Mutating a nanobody against a DUF5615 family PIN-like protein

How does a binder grip a surface that water already suits well? This site, on a DUF5615 family PIN-like protein from Anaerolineae, mixes acidic and polar side chains with some nonpolar ones across loops and helices. Every polar group buried there gives up water and needs something in return.

Target sequence: MSKVKILLDEDVWVGLAEALRENGYDAISVRALNRMGFSDEEQMAFATADNRTILTHNIQDFAPMVADYFERGIPNSGVIVARQFDKGTLLRRTLTLLKSVTSEEMANTLRFV

Starting nanobody (VHH): EVQLVESGGGLVQPGGSLRLSCTTSTSLLSISKVGWYRQAPGKQRELVASIFSNGTKNYADSMKGRFTISRDNARNTVFLEMNNLTTEDTAVYYCNAKVRTSSYTTSAYWGQGTQVTVSS

Predicted structure:
Amino acid sequence: MSKVKILLDEDVWVGLAEALRENGYDAISVRALNRMGFSDEEQMAFATADNRTILTHNIQDFAPMVADYFERGIPNSGVIVARQFDKGTLLRRTLTLLKSVTSEEMANTLRFV
Amino acid sequence: EVQLVESGGGLVQPGGSLRLSCTTSTSLLSISKVGWYRQAPGKQRELVASIFSNGTKNYADSMKGRFTISRDNARNTVFLEMNNLTTEDTAVYYCNAKVRTSSYTTSAYWGQGTQVTVSS
């Protein structure tokens, strides 16, 4: 059973990646990878290839995409949707979720924090 | 194919203001997100601000308080109001739009960019 690996969407506070790494998680931001402005499908493909769960504020696009992938049998490494919390709340809620799930349990699923 | 046209760039003195416009060839109602990005010489492109179709806005930390993003659905235009500009804001500014192509897919488009130069 593996810890979740995380890819932060471009609109998520970039400092969250460092904070998660300080708490023992493998996290990177699309900003650090210079992957801003790509379509959500392109980011999902990249994340899945590297076995990373996407953390995003963009429920409007990612929730329908995950549902479609599930119905069509297209594998993905999962999505976490977070509201626009303050930085401390975002970190605390994200850590609470990550302690409760494995990388395998995140596959093909959508979770909220 | 969606086209994005930026305008409003130019030369401005430190402390000045500019309003950038990004006009889209399709309805903003079909666009899930518009973002403003900038690239200074020798630097990587960085996010400045974005606005989602539900009205939610996001600003890079260094831009908060000086820049305002807004949208005008009737004119298919997204604005970036930039105040109290410094030489550090000199860059080419680009807009990017994520356009819904189905209920569960999007496509991303970039404008050609508009130059902002802050100098005395």

All structures and binding effects described here are computed, not measured. Numbering runs sequentially along each chain, without an antibody scheme. Each design adds script-chosen mutations to the template, the best design so far, and is compared with it. The first template is the starting nanobody, which meets the target with its binding loops (CDR1 to CDR3) and part of its framework.

Design 1. Does S53T/T106L give better affinity than the template has? Prediction: No, far poorer affinity. In the template, S53 in CDR2 hydrogen-bonds to target Q60, and the backbone of T106 in CDR3 bonds to target E41. The variant cannot be placed reliably on the target, so its contacts cannot explain the loss.

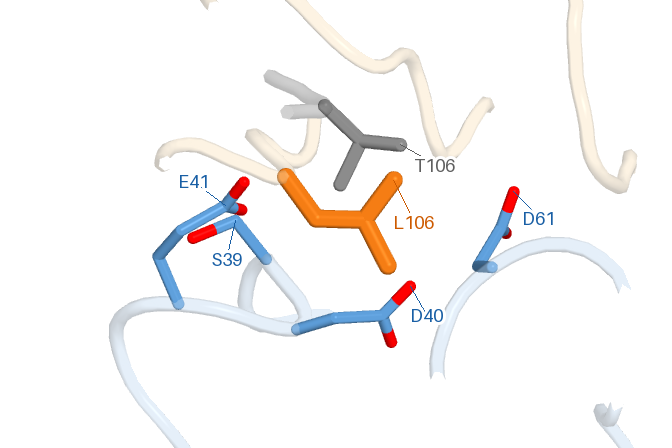
T106L overlaid on the template's pose, with the old side chain gray, the new one orange, and target S39, D40, E41 and D61 blue. These views use one predicted model apiece and draw its polar contacts as dashes; a bond that most other predictions lack is treated as absent in the text.

Design 2. How does S102G/T105K affect the bound state? Prediction: It is essentially unaltered, and the template stays. CDR3 position 102 makes no lasting contact as serine or glycine. Binder K105 rests against target E41 as threonine does, forming no salt bridge despite the opposite charges.

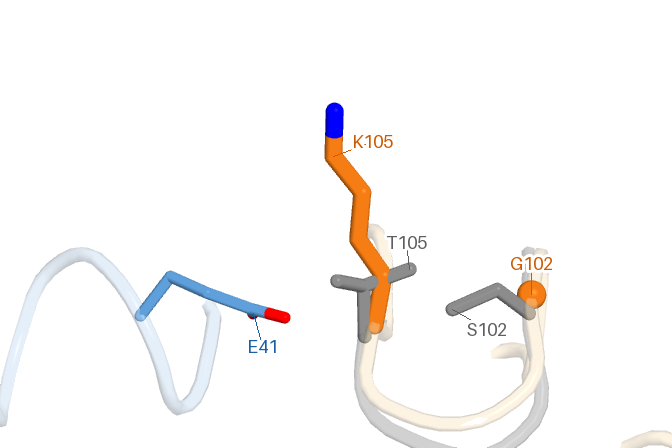
T105K and S102G, with target E41.

Design 3. Suppose K33L/Y104L is introduced: what happens to binding? Prediction: It decreases sharply. Template K33 in CDR1 forms salt bridges with target E10 and D11, while Y104 in CDR3 lies against target P64 and D68. No dependable complex emerges. Leucine can neither pair with acids nor match a ring's broad face, so either mutation could be responsible.

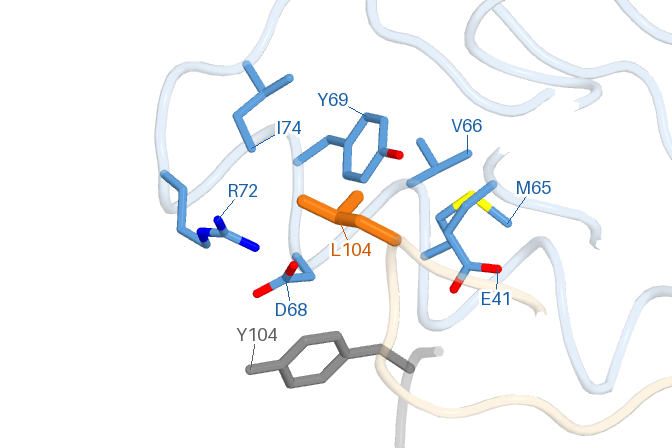
Y104L overlaid on the template's pose, near target M65, D68, Y69 and R72.

Design 4. Does the K33S/R100K variant bind more tightly or more loosely than the template? Prediction: Much more loosely. Its position on the target is uncertain. Serine cannot replace the salt bridges from binder K33 to target E10 and D11, and lysine may not reproduce the one from binder R100 to target D61.

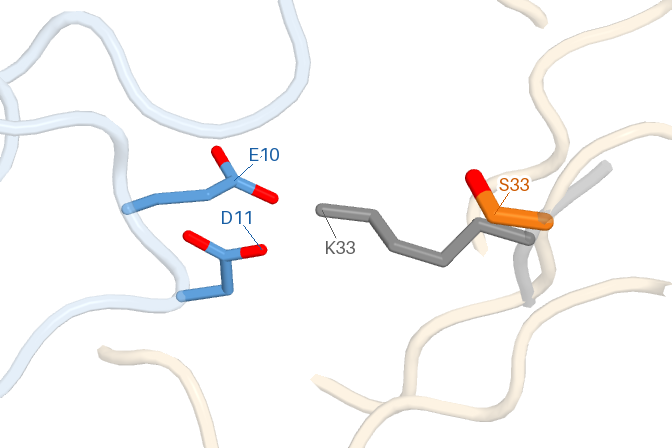
K33S, with target E10 and D11.

Design 5. Any binding penalty from N54T/S103T? Prediction: None to speak of, and no bonus either, so neither mutation is kept. Binder N54 sits against target Q60, which T54 only grazes, suggesting that this contact contributes little. Binder position 103 just brushes target P64 with either side chain.

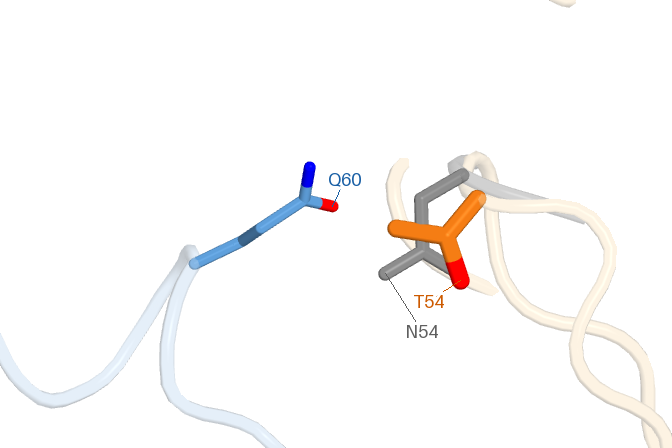
N54T, with target Q60.

Design 6. Does K33R/T56D improve on the template's affinity? Prediction: Yes, far better affinity. Binder R33 keeps the salt bridges to target E10 and D11 and now also packs against both, while D56 in CDR2 touches target Q84 as threonine does. Arginine's flat, charged end plausibly suits these neighbouring acids, though neither mutation is tested alone. Elsewhere, binder F52, K57 and K98 gain contacts with target H57, Q84 and D40, respectively. Binder N54 eases away from target Q60, and binder N58 and K98 lose hydrogen bonds to the target's backbone. This design becomes the template.

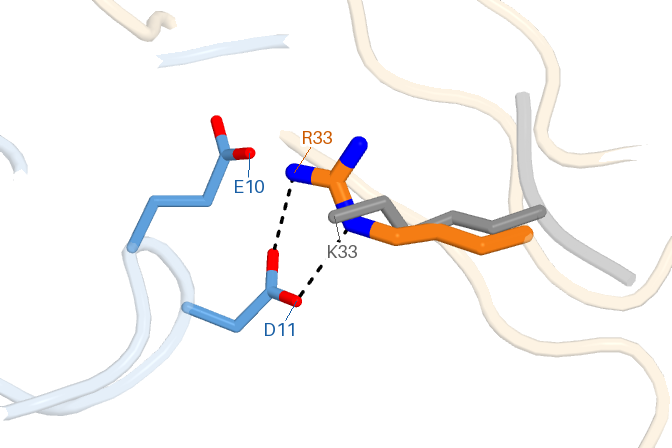
K33R, with target E10 and D11.

Design 7. What is the impact of K98D/S103P on the bound state? Prediction: It is strongly destabilised. Template K98 in CDR3 forms a salt bridge with target D40, whereas S103 hardly reaches target P64. The variant has no trustworthy placement. Aspartate probably repels the target's acid, and proline may also distort the loop.

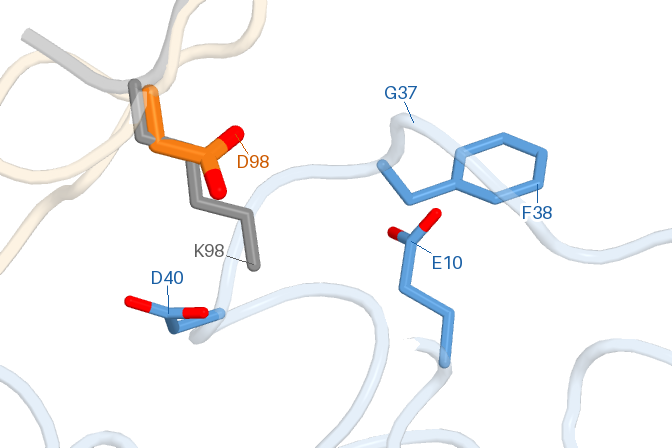
K98D overlaid on the template's pose, near target E10, G37, F38 and D40.

Design 8. If K98I/Y104R goes in, what happens to binding? Prediction: It falls steeply. Isoleucine lacks the charge that binder K98 offers target D40, and arginine replaces the ring lying on target P64 and D68. With no reliable complex to inspect, the cost cannot be divided between them.

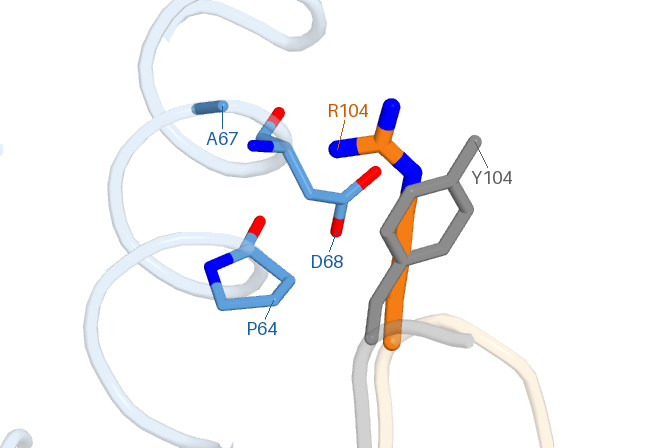
Y104R overlaid on the template's pose, near target P64, A67 and D68.

Design 9. Is binding tighter or looser with N58M/R100S? Prediction: Far looser. In the template, binder N58 touches target D11 and hydrogen-bonds to Q84, while binder R100 bonds to the backbone of target Q60 and pairs with target D61. The variant's binding mode is unresolved, but losing the amide, the positive charge or both is a plausible cause.

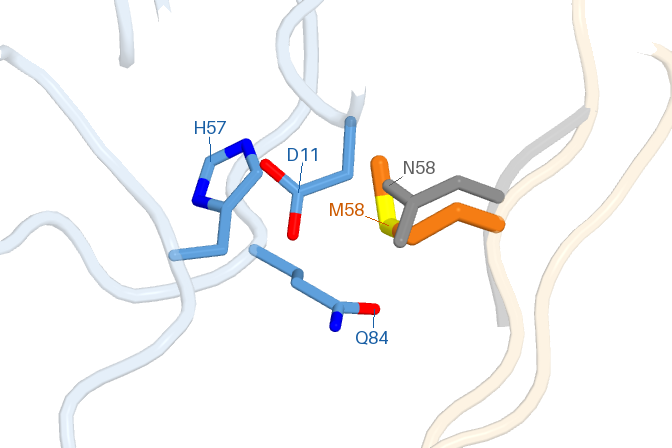
N58M, with target D11, H57 and Q84.

Design 10. Does S32N/S53H carry a binding penalty? Prediction: Yes, a large one. Binder N32 in CDR1 keeps serine's hydrogen bond to target D61 and adds another to target N58. However, binder H53 loses the bond to target Q60, and the backbone of binder K57 lets go of target Q84. Binder K98 also shifts its contacts. Larger side chains may fit poorly here even when they add bonds.

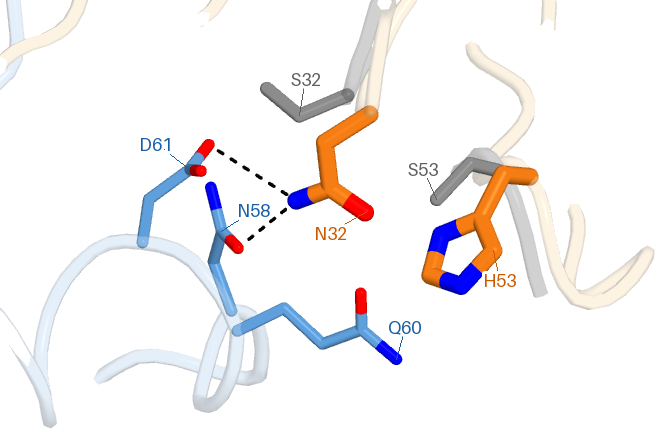
S32N and S53H, with target N58, Q60 and D61.

Design 11. Does K98H/T105V give better affinity than the template? Prediction: No, much poorer affinity. No convincing bound arrangement is found. Histidine is shorter than lysine and mostly neutral, so it probably cannot sustain the salt bridge to target D40. Valine also removes a hydroxyl beside target E41.

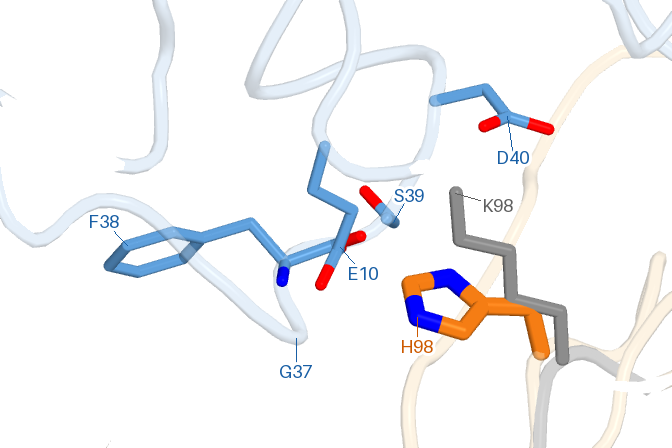
K98H overlaid on the template's pose, near target E10, F38 and D40.

Design 12. How does the bound state respond to F52R/Y104W? Prediction: It is greatly destabilised. Template F52 in CDR2 lies against target D11, H57 and N58. Arginine gains salt bridges to target D9 and D11 but loses the H57 contact, while binder W104 retains tyrosine's partners, target P64 and D68. The new charge pairs may not repay the lost ring packing, although tryptophan's bulk and altered contacts at binder K98 and T106 could contribute.

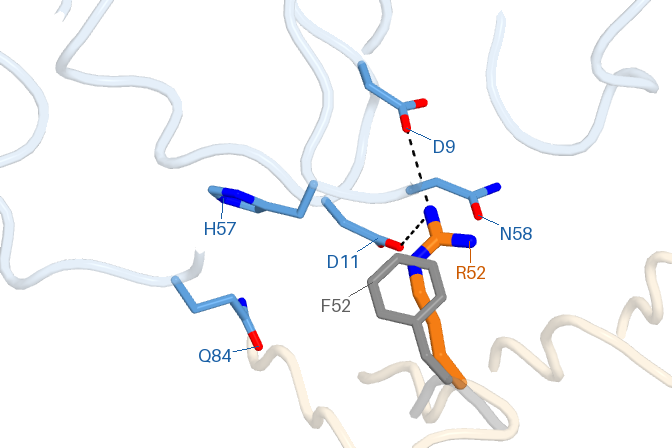
F52R, with target D9, D11, H57, N58 and Q84.

Design 13. What happens to binding once S32G/N54Y is introduced? Prediction: It decreases greatly. Glycine removes the hydroxyl that bonds to target D61, and binder K98 loses its packing against target D40. Binder Y54 gains a hydrogen bond to the backbone of target H57, apparently too little to compensate, and its size may carry a cost of its own.

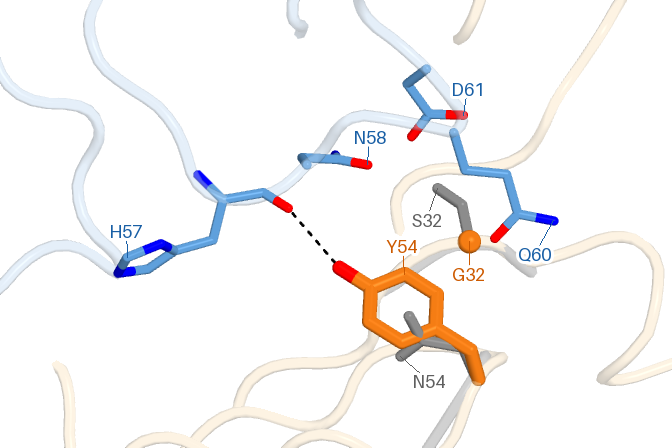
N54Y and S32G, with target H57, N58, Q60 and D61.

Design 14. Does the T105H/T106W variant hold the target more tightly or more loosely? Prediction: More tightly than the template. Binder H105 hydrogen-bonds to target E41, where threonine only touches it. Binder W106 gives up threonine's bond to target D40 but spreads across target D61, P64, M65 and D68, its backbone bonding to S39 and E41. Binder K98 gains bonds to target E10 and the F38 backbone, and binder Y104 moves from target P64 toward R72. Covering more helical surface plausibly helps offset losses such as the salt bridge from binder R100 to target D61, but the credit belongs to the pair. Both mutations join the template.

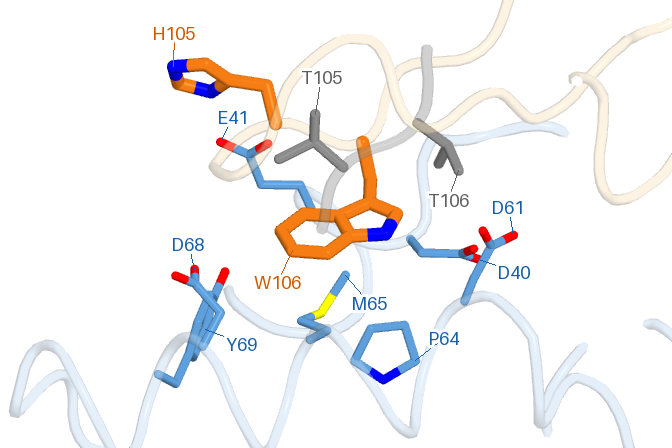
T106W and T105H, with target E41, D61, P64, M65 and D68.

Design 15. Any cost to binding from K57R/Y104F? Prediction: About none, and no gain, so the template stands. Binder position 57 bonds to target Q84 through its backbone, which arginine preserves. Binder F104 meets target D68 and R72 as tyrosine does, suggesting that the hydroxyl is dispensable. The bond from binder S53 to target Q60 disappears without evident harm.

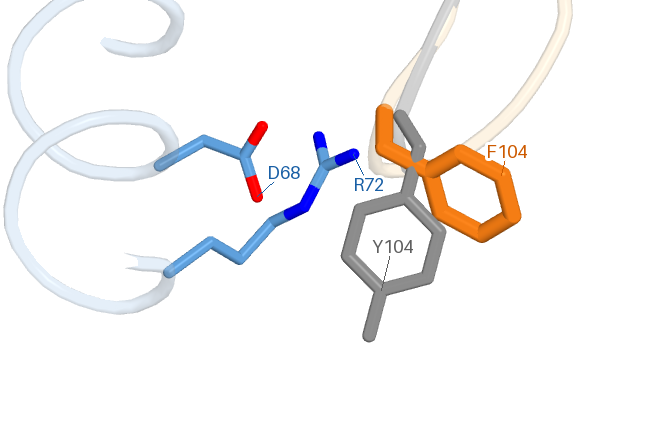
Y104F, with target D68 and R72.

Design 16. Is affinity better with S50P/Y104F? Prediction: No, it is far poorer. Proline removes the hydrogen bond from binder S50 in CDR2 to target D11. Binder R33 also loses packing against that acid, and binder K57 its bond to target Q84, despite new contacts around target E10 and G37. Binder F104 keeps its partners and is tolerated in design 15, making S50P the likelier cause.

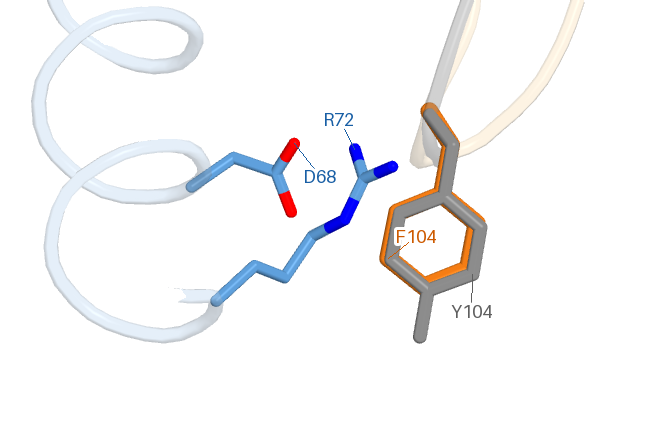
Y104F, beside target D68 and R72.

Design 17. What does S50F/Y104F do to the bound state? Prediction: It destabilises it severely. The variant settles into no credible position. Suspicion again falls on binder position 50, where a bulky ring cannot hydrogen-bond to target D11 as serine does and may crowd the interface.

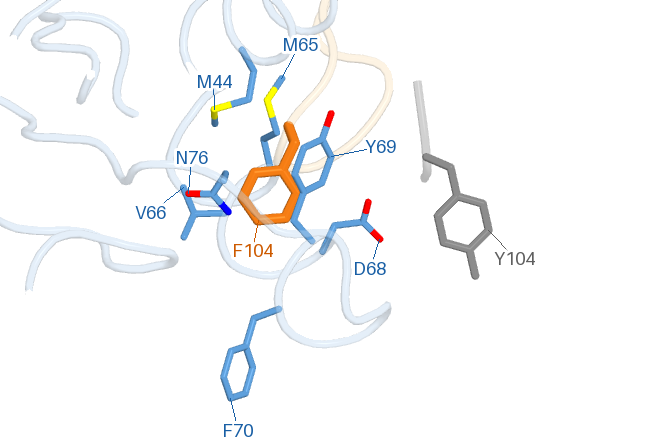
Y104F overlaid on the template's pose, near target M65, D68, Y69 and F70.

Design 18. Suppose F52L/K98R is made: what happens to binding? Prediction: It drops sharply. Binder L52 still touches target H57 and N58 but loses D11. Binder R98 keeps the salt bridges to target E10 and D40 and adds D9, yet loses lysine's hydrogen bond to the backbone of target F38. Shape seems to matter alongside charge, though either mutation could account for the drop.

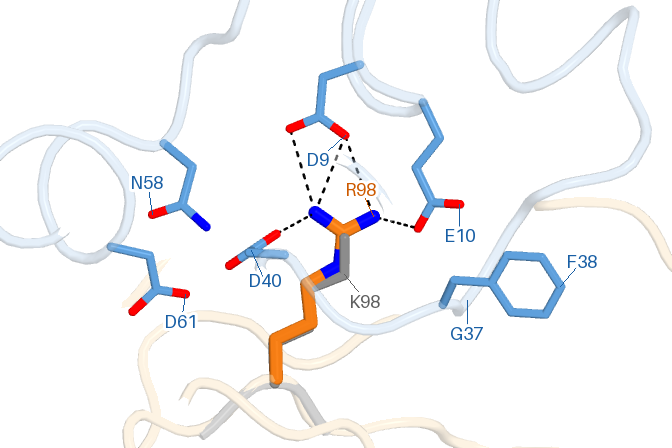
K98R, with target D9, E10, F38 and D40.

Which design is best overall? Design 14, carrying K33R/T56D/T105H/T106W, is predicted to bind far better than the starting nanobody, and its interface is modelled with confidence.

Final sequence: EVQLVESGGGLVQPGGSLRLSCTTSTSLLSISRVGWYRQAPGKQRELVASIFSNGDKNYADSMKGRFTISRDNARNTVFLEMNNLTTEDTAVYYCNAKVRTSSYHWSAYWGQGTQVTVSS

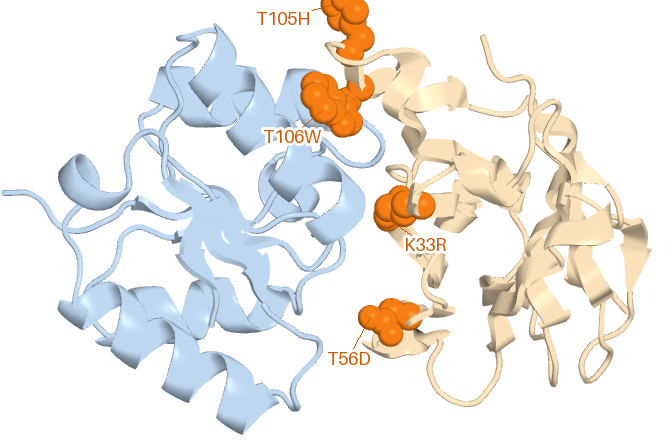
The final complex, with the target pale blue, the binder pale orange and the side chains that differ from the start as orange spheres.

What does this target want from a binder? The predictions favor particular positive side chains facing its acids: arginine at binder position 33 for target E10 and D11, and lysine at 98 for target E10, D40 and the F38 backbone. They favor small hydrogen-bonding serines at binder positions 32 and 50, facing target D61 and D11, and less clearly at 53.

They also favor rings for packing: binder F52 against target D11, H57 and N58, and binder W106 with tyrosine or phenylalanine at 104 along the helix spanning target D61 to R72. Around these, binder H105 bonds to target E41, binder residues 56 to 58 hold target Q84, and binder Y37, N96 and W110 cover the loop at target M36 and G37.

Because mutations come in pairs, preferences at single positions remain inferences. The predictions argue against removing the charge at binder position 33, replacing K98 or F52, or putting proline or bulk at 50. They also discourage trading a well-fitting side chain for an extra salt bridge, however acidic the site looks.